Engineer: The target is a bacterial acylphosphatase: MAHKPPIARRFLVRGRVQGVGYRYFAQRAANELGVTGFARNLDDGRVEVYAVGPEDKLSQLAGLLHRGPRWADVRGVEEKEAAVQQYGSFRIEA

The starting binder is a nanobody: EVQLVESGGGVVQPGGSLRLSCAASGFPVRYADMYWYRQAAGIERELIASITISGSTRYVDSVKGRFTISRDNSENTMYLQMNSLRAEDTGLYYCTAEPDPSYLDPDFDEFDYWGQGTLVTVSS

The predicted pose of the binder on its target:
């Protein structure tokens, strides 16, 4: 069975997204999709999500990130290709 | 039940000081990232300060050097010390938290804790 190699993407989420459980929402979504990487708060109020996995799973993740958790007000998600880095799980970083 | 209660707001003159409190229940403040938001009339709530579990603090430029965020674990309370207050600091102040899930009851996983806020009015 041939596998496509995993790809990596970086998502920059803007809006009212810190202090509303966004990083834990991203982790839960990633775990459900089998995607690895991390979520972290940026100094400018955005949340960065770095994700590694199959392209179709990353597309599903992107849709979830645009929605966000109940108390978030997501006003945009900027998506960029990124270099693949190996992670054993999806982590929450400060 | 996670609950955050803001207090300490009031009316002050420009250049004055206030200390806001955010009393937490349902989780220990030492094991949560915690945040202060401010909402002026007709404007969306804006993040103004945060403190991480490790104690690192961050501030928006408009309050740097004037506001200080801190925690008191024995009171289970976060504070915002506001000095050199200006008219533009007038607004409703809210706190939020992102507790480490290991300190929450699995059956009690509520992060629905936007409170009523505490009003700060800076008037000349």

Where do they meet?

Analyst: The site centres on the target's loop from Arg16 to Gly21 and the adjoining helix, which carries Arg23, Tyr24, Phe25 and Arg28. The target's Asn41, Asp43, Arg70 and Trp71 lie around them. Numbering is sequential along each chain and follows no antibody scheme. None of these binders has been made or assayed, so every structure and binding effect is a prediction.

Engineer: The first round is E98I, in CDR3. How does it compare with the start?

Analyst: It is predicted to bind far more weakly. The binder's Glu98 hydrogen-bonds to the backbone of the target's Gly19, Val20 and Gly21 and forms a salt bridge with its Arg23. Isoleucine's hydrocarbon side chain can do neither, which probably explains why the variant has no reliable placement. The start remains the incumbent, the design to beat.

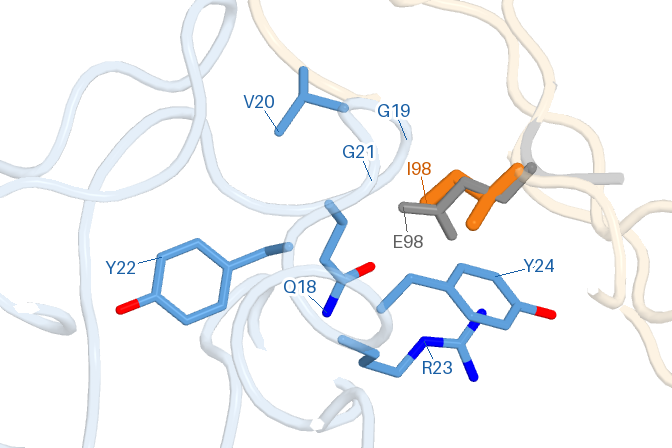
E98I is overlaid on the earlier pose, with the old side chain gray, the new one orange and target residues Gln18 to Tyr24 blue. The close-ups each come from a single predicted structure, whose polar contacts are dashed; the text follows the consensus of the predictions, so the two can differ.

Engineer: What about R58S, in CDR2?

Analyst: This variant is also predicted to bind much more weakly and is dropped. The binder's Arg58 lies against the target's Asp43 and pairs with its negative charge. Serine is neutral and probably too short to reach, though no dependable model of the complex emerges to show it.

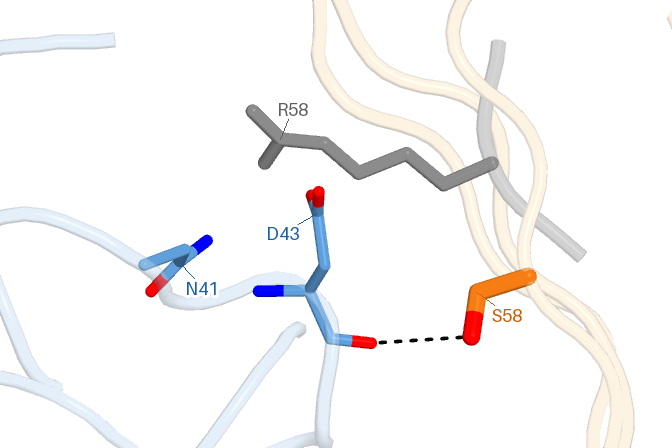
R58S is shown with the target's Asn41 and Asp43.

Engineer: And D112G, in CDR3?

Analyst: It is predicted to bind more tightly and becomes the incumbent. The binder's Asp112 rests against the target's Trp71 and hydrogen-bonds to it, whereas glycine only grazes that residue and the target's Val20 and Gly21. Meanwhile, the binder's Glu98 gains contact with the target's Tyr24. Removing the side chain may relieve crowding or let CDR3 settle better, outweighing the lost bond.

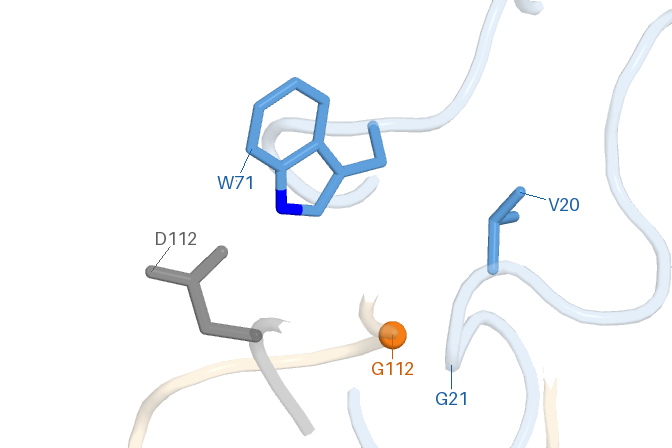
D112G is shown in the new pose with the target's Val20, Gly21 and Trp71.

Engineer: With Gly112 in place, what does E98Y do?

Analyst: The design is predicted to bind far more weakly, with no trustworthy pose, so Glu98 stays. Its carboxylate can accept several hydrogen bonds from the target's loop while countering the charge of the target's Arg23. Tyrosine offers one neutral hydroxyl on a bulky ring, apparently a poor substitute.

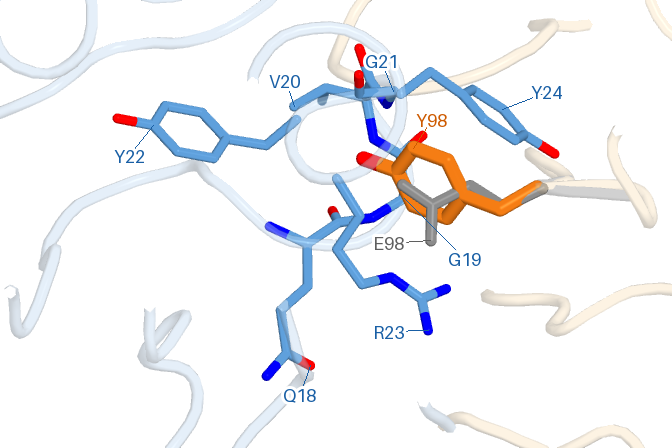
E98Y is overlaid on the earlier pose beside target residues Gln18 to Tyr24.

Engineer: How does D33Q, in CDR1, fare?

Analyst: It is predicted to bind more weakly, though the loss is less severe than those at position 98. The salt bridge from the binder's Asp33 to the target's Arg23 becomes a hydrogen bond from neutral glutamine. Since contact survives, the charge itself seems to matter. Asp33 is kept.

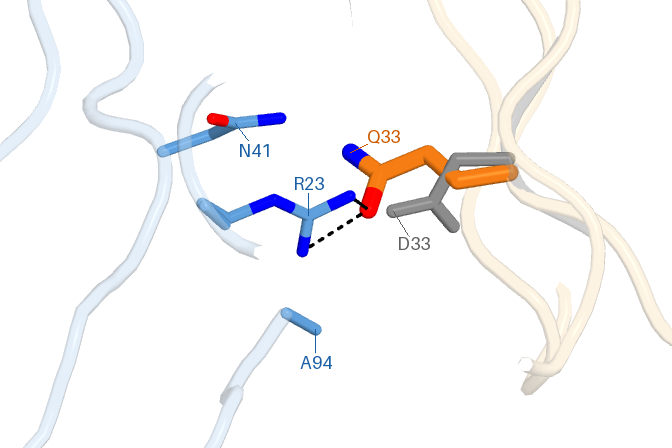
D33Q appears with the target's Arg23, Asn41 and Ala94.

Engineer: This round repeats R58S, now on the Gly112 incumbent. What happens?

Analyst: Again it is predicted to bind much more weakly and is set aside. Here Arg58 lies along the target's Asp43 and hydrogen-bonds to its backbone, so arginine's reach may count as well as its charge. The serine variant cannot be placed with confidence.

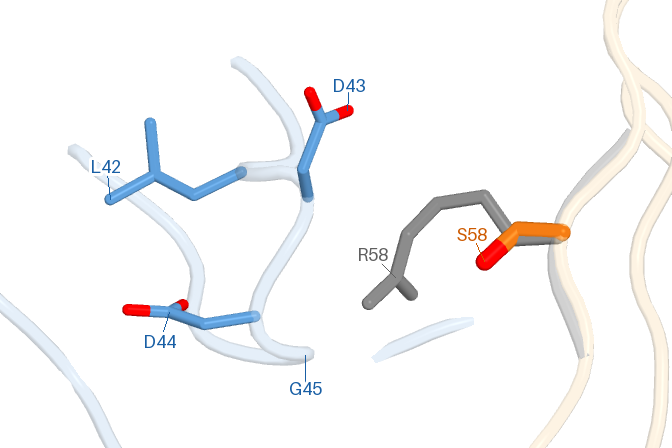
R58S is overlaid on the earlier pose near the target's Leu42, Asp43, Asp44 and Gly45.

Engineer: What comes of G112T?

Analyst: The prediction is that it binds far more weakly, so glycine stays. Gly112 only skims the target's Val20, Gly21 and Trp71, and with threonine no convincing complex forms. Aspartate does allow a pose here, so the trouble may be threonine's branching close to the backbone, where space or loop geometry could be restrictive.

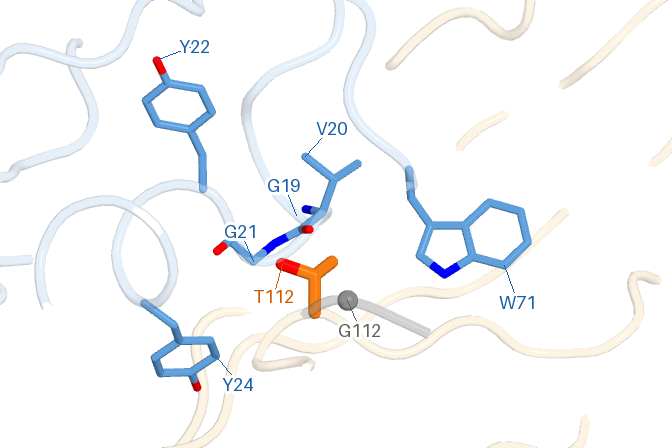
G112T is overlaid on the earlier pose among target residues including Val20, Gly21 and Trp71.

Engineer: How about E98K+L104F, both in CDR3?

Analyst: The pair is predicted to bind far more weakly and is not kept. Lysine would put a positive charge where Glu98 pairs with the target's Arg23, and phenylalanine enlarges the binder's Leu104, which touches the target's Tyr24. Charge reversal is a plausible cause, but there is no reliable structure, and neither edit is assessed alone.

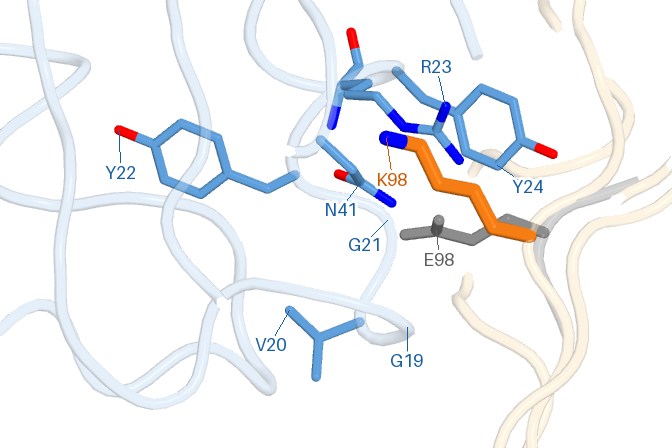
E98K is overlaid on the earlier pose with target residues Gly19 to Tyr24 and Asn41.

Engineer: And P99L+F111Y, in the same loop?

Analyst: Predicted binding is essentially unchanged, and the incumbent stands. The binder's Tyr111 keeps phenylalanine's contacts with the target's Gly21 and Tyr24, extends to its Phe25 and Arg28, and hydrogen-bonds to that arginine. However, Pro99's backbone hydrogen bond to the target's Tyr24 gives way to a faint touch from leucine.

Elsewhere, the binder's Tyr35 gains a hydrogen bond to the target's Arg23, its Arg58 trades the backbone bond for a salt bridge with the target's Asp43, and its Arg45 nears the target's like-charged Arg16. Gains and losses may cancel.

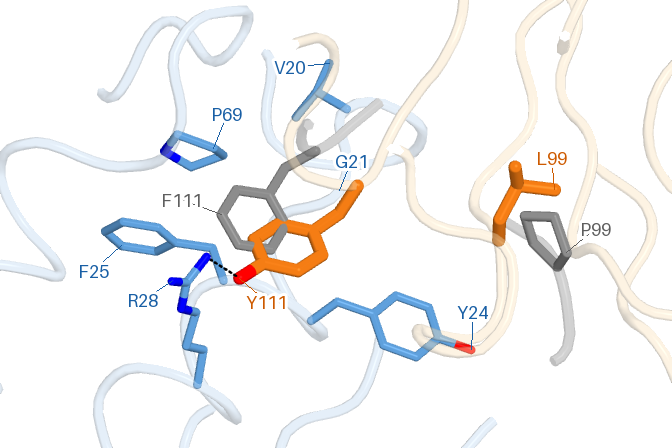
P99L+F111Y is shown with target residues including Gly21, Tyr24, Phe25 and Arg28.

Engineer: What does T96N, at the base of CDR3, do?

Analyst: It is predicted to bind much more weakly, so Thr96 stays. Asparagine keeps the hydrogen bond to the backbone of the target's Gly19 and adds packing there. Yet the binder's Glu98 loses its packing against the target's Tyr24, Pro99 loses its backbone bond to the same residue, and Arg58 loses its bond to the target's Asp43 backbone. The longer side chain may nudge the whole interface out of position.

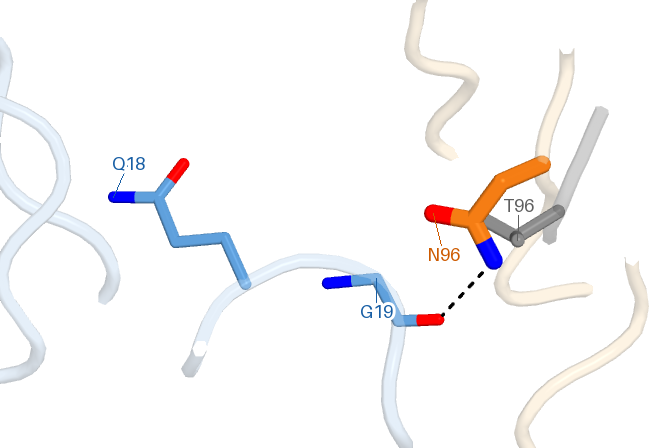
T96N appears beside the target's Gln18 and Gly19.

Engineer: Next is Y35E+G112Q, spanning CDR1 and CDR3. What is the result?

Analyst: That design is predicted to bind far more weakly, without a credible pose, and both edits are dropped. The binder's Tyr35 covers the target's Gln18 and Gly19 and hydrogen-bonds to its Asn41. Glutamate replaces that ring with a charge, while glutamine adds bulk at position 112. Either or both could be responsible.

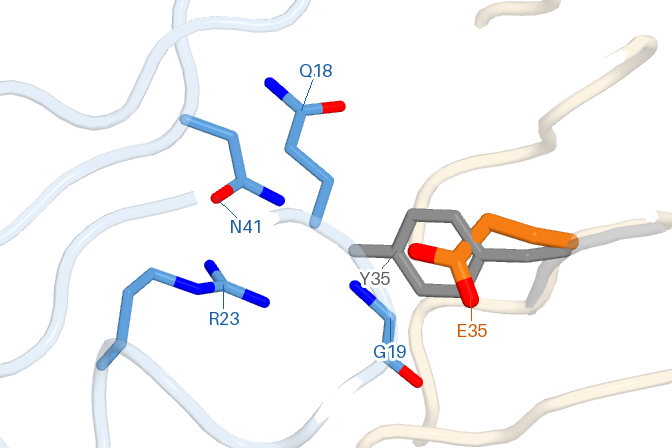
Y35E is overlaid on the earlier pose with the target's Gln18, Gly19, Arg23 and Asn41.

Engineer: What about E98W?

Analyst: With tryptophan, the nanobody is predicted to bind far more weakly, and the incumbent holds. No pose is dependable. The large indole ring has neither a negative charge for the target's Arg23 nor oxygens for the loop backbone, and extra surface seemingly cannot replace those glutamate contacts.

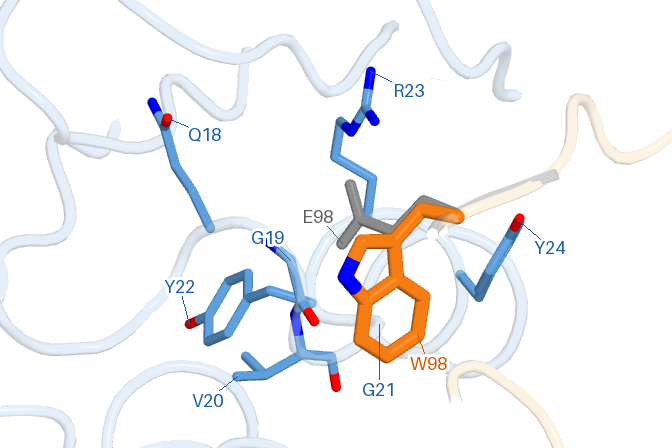
E98W is overlaid on the earlier pose beside target residues Gln18 to Tyr24.

Engineer: How does the CDR3 pair F108S+F111Y compare?

Analyst: It is predicted to bind more tightly, and both edits join Gly112 in the incumbent. Tyr111 again adds packing against the target's Phe25 and Arg28 and a hydrogen bond to the latter, which suits its added hydroxyl. Ser108 keeps phenylalanine's backbone hydrogen bond with that arginine.

As in the earlier pairing, the binder's Tyr35 bonds to the target's Arg23 and its Arg58 gains the salt bridge, while its Arg45 approaches the target's Arg16 and position 99 loses its backbone bond. Tyr111 makes the visible additions, but neither edit appears alone, so the credit belongs to the pair.

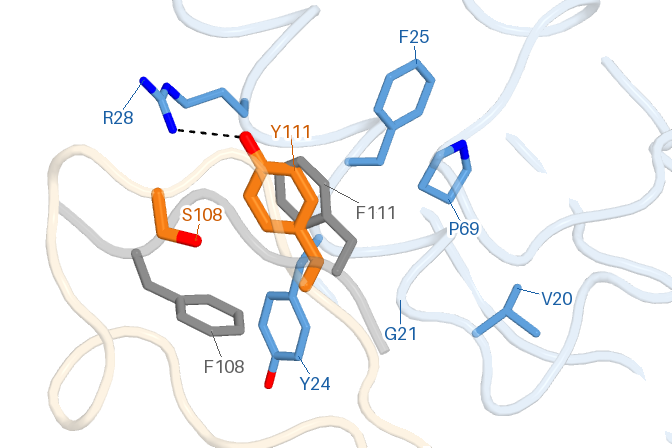
F108S+F111Y is shown with target residues including Gly21, Tyr24, Phe25 and Arg28.

Engineer: What does E98Y do on this incumbent?

Analyst: Once more it is predicted to bind far more weakly, and its placement is uncertain. The added contacts along the target's helix apparently cannot make up for losing glutamate's backbone bonds and salt bridge. Glu98 is retained.

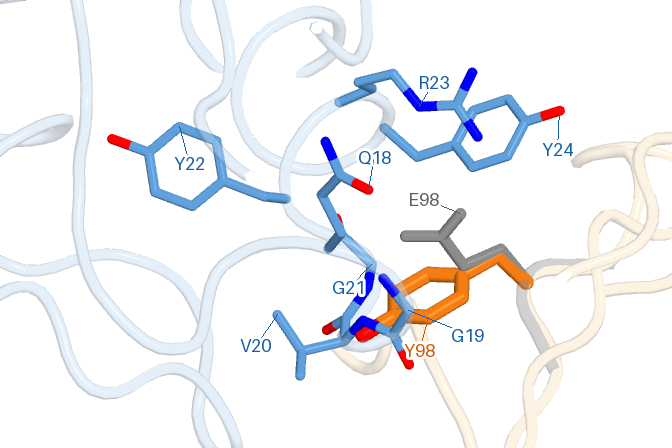
E98Y is overlaid on the preceding design's pose with target residues Gln18 to Tyr24.

Engineer: And T96V?

Analyst: The valine variant is predicted to bind much more weakly and is discarded. Valine resembles threonine in shape but has a methyl in place of the hydroxyl, so it touches the target's Gly19 without hydrogen-bonding. The binder's Glu98, Tyr111 and Trp114 also lose packing against the target's Tyr24, Arg28 and Val20, respectively. Taken with T96N, this suggests the position needs both a hydrogen bond and a compact shape.

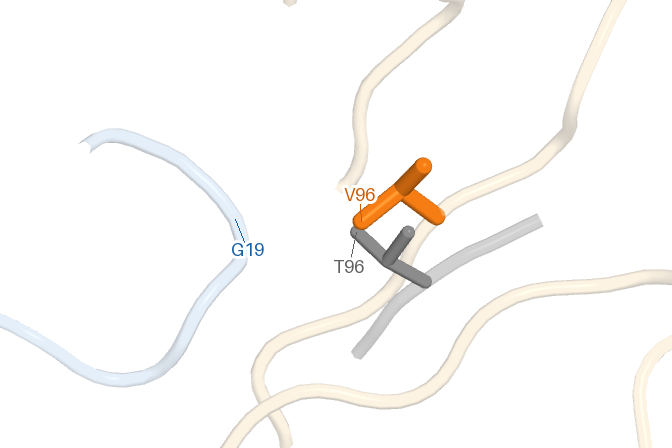
T96V appears beside the target's Gly19.

Engineer: What happens with S108T, in CDR3?

Analyst: It is predicted to bind more tightly, making it the new incumbent. Serine and threonine have the same backbone hydrogen bond with the target's Arg28, so the contacts do not explain the gain.

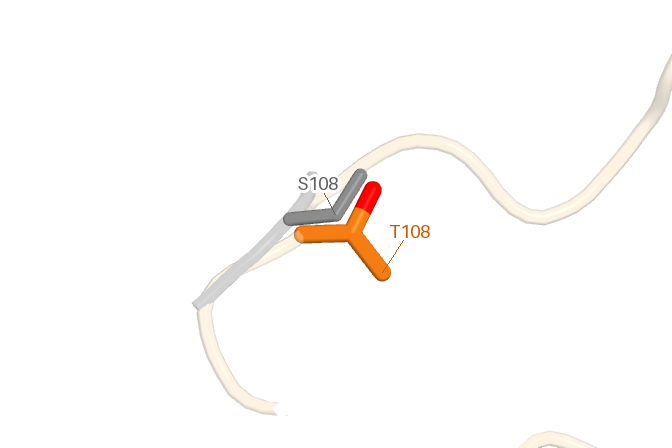
S108T is shown with no target residue near enough to draw.

Engineer: And E110Y, also in CDR3?

Analyst: That one is predicted to bind far more weakly, so Glu110 stays. Glutamate lies against the target's Arg70 and hydrogen-bonds to its Trp71, whereas tyrosine finds no lasting contact. The binder's Tyr111 picks up the target's Pro69, and its Arg45 is no longer close to the target's Arg16, but its Trp114 loses contact with that arginine too. An acidic hydrogen-bond acceptor probably suits this positively charged edge better than a ring does.

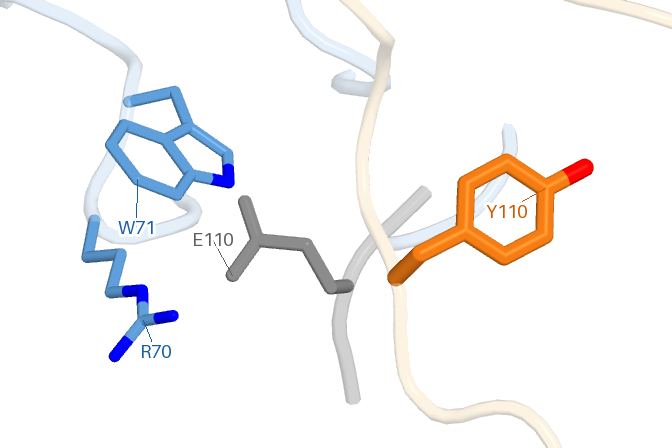
E110Y is shown with the target's Arg70 and Trp71.

Engineer: Which design ranks highest overall?

Analyst: The one carrying F108T+F111Y+D112G relative to the start. It is predicted to bind far more tightly than the starting nanobody, with a confidently modelled interface.

Its sequence is: EVQLVESGGGVVQPGGSLRLSCAASGFPVRYADMYWYRQAAGIERELIASITISGSTRYVDSVKGRFTISRDNSENTMYLQMNSLRAEDTGLYYCTAEPDPSYLDPDTDEYGYWGQGTLVTVSS

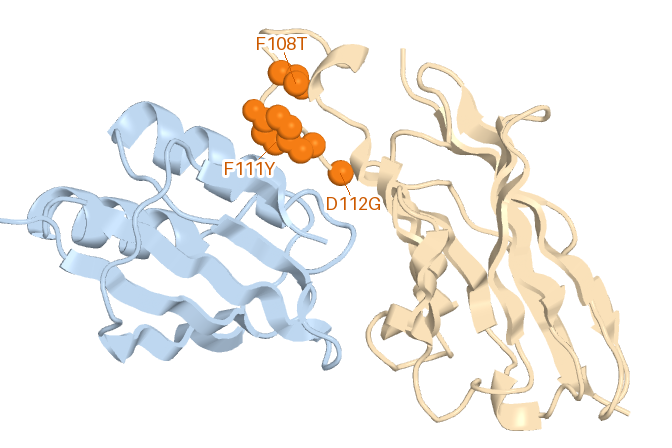
The final complex has the target in pale blue, the binder in pale orange and the side chains that differ from the start as orange spheres.

Engineer: So what does this target want from a binder?

Analyst: The predictions favor closely fitted polar contacts at the centre. Binder position 98 calls for glutamate, which engages both the target's Gly19 to Gly21 backbone and its Arg23. Around it, they favor threonine's compact hydroxyl at 96, a negative charge at 33 for that same arginine, a long, positive arginine at 58 for the target's Asp43, and glutamate at 110 for the target's Arg70 and Trp71.

They also prefer glycine at binder position 112 and threonine at 108. Tyrosines at 35 and 111 combine packing with hydrogen bonds, though the evidence for each comes only from paired edits. The changes to avoid are hydrophobic or aromatic replacements for Glu98, and probably positive ones, along with a longer or nonpolar residue at 96, branching at 112, and loss of the charged side chains at 33, 58 and 110.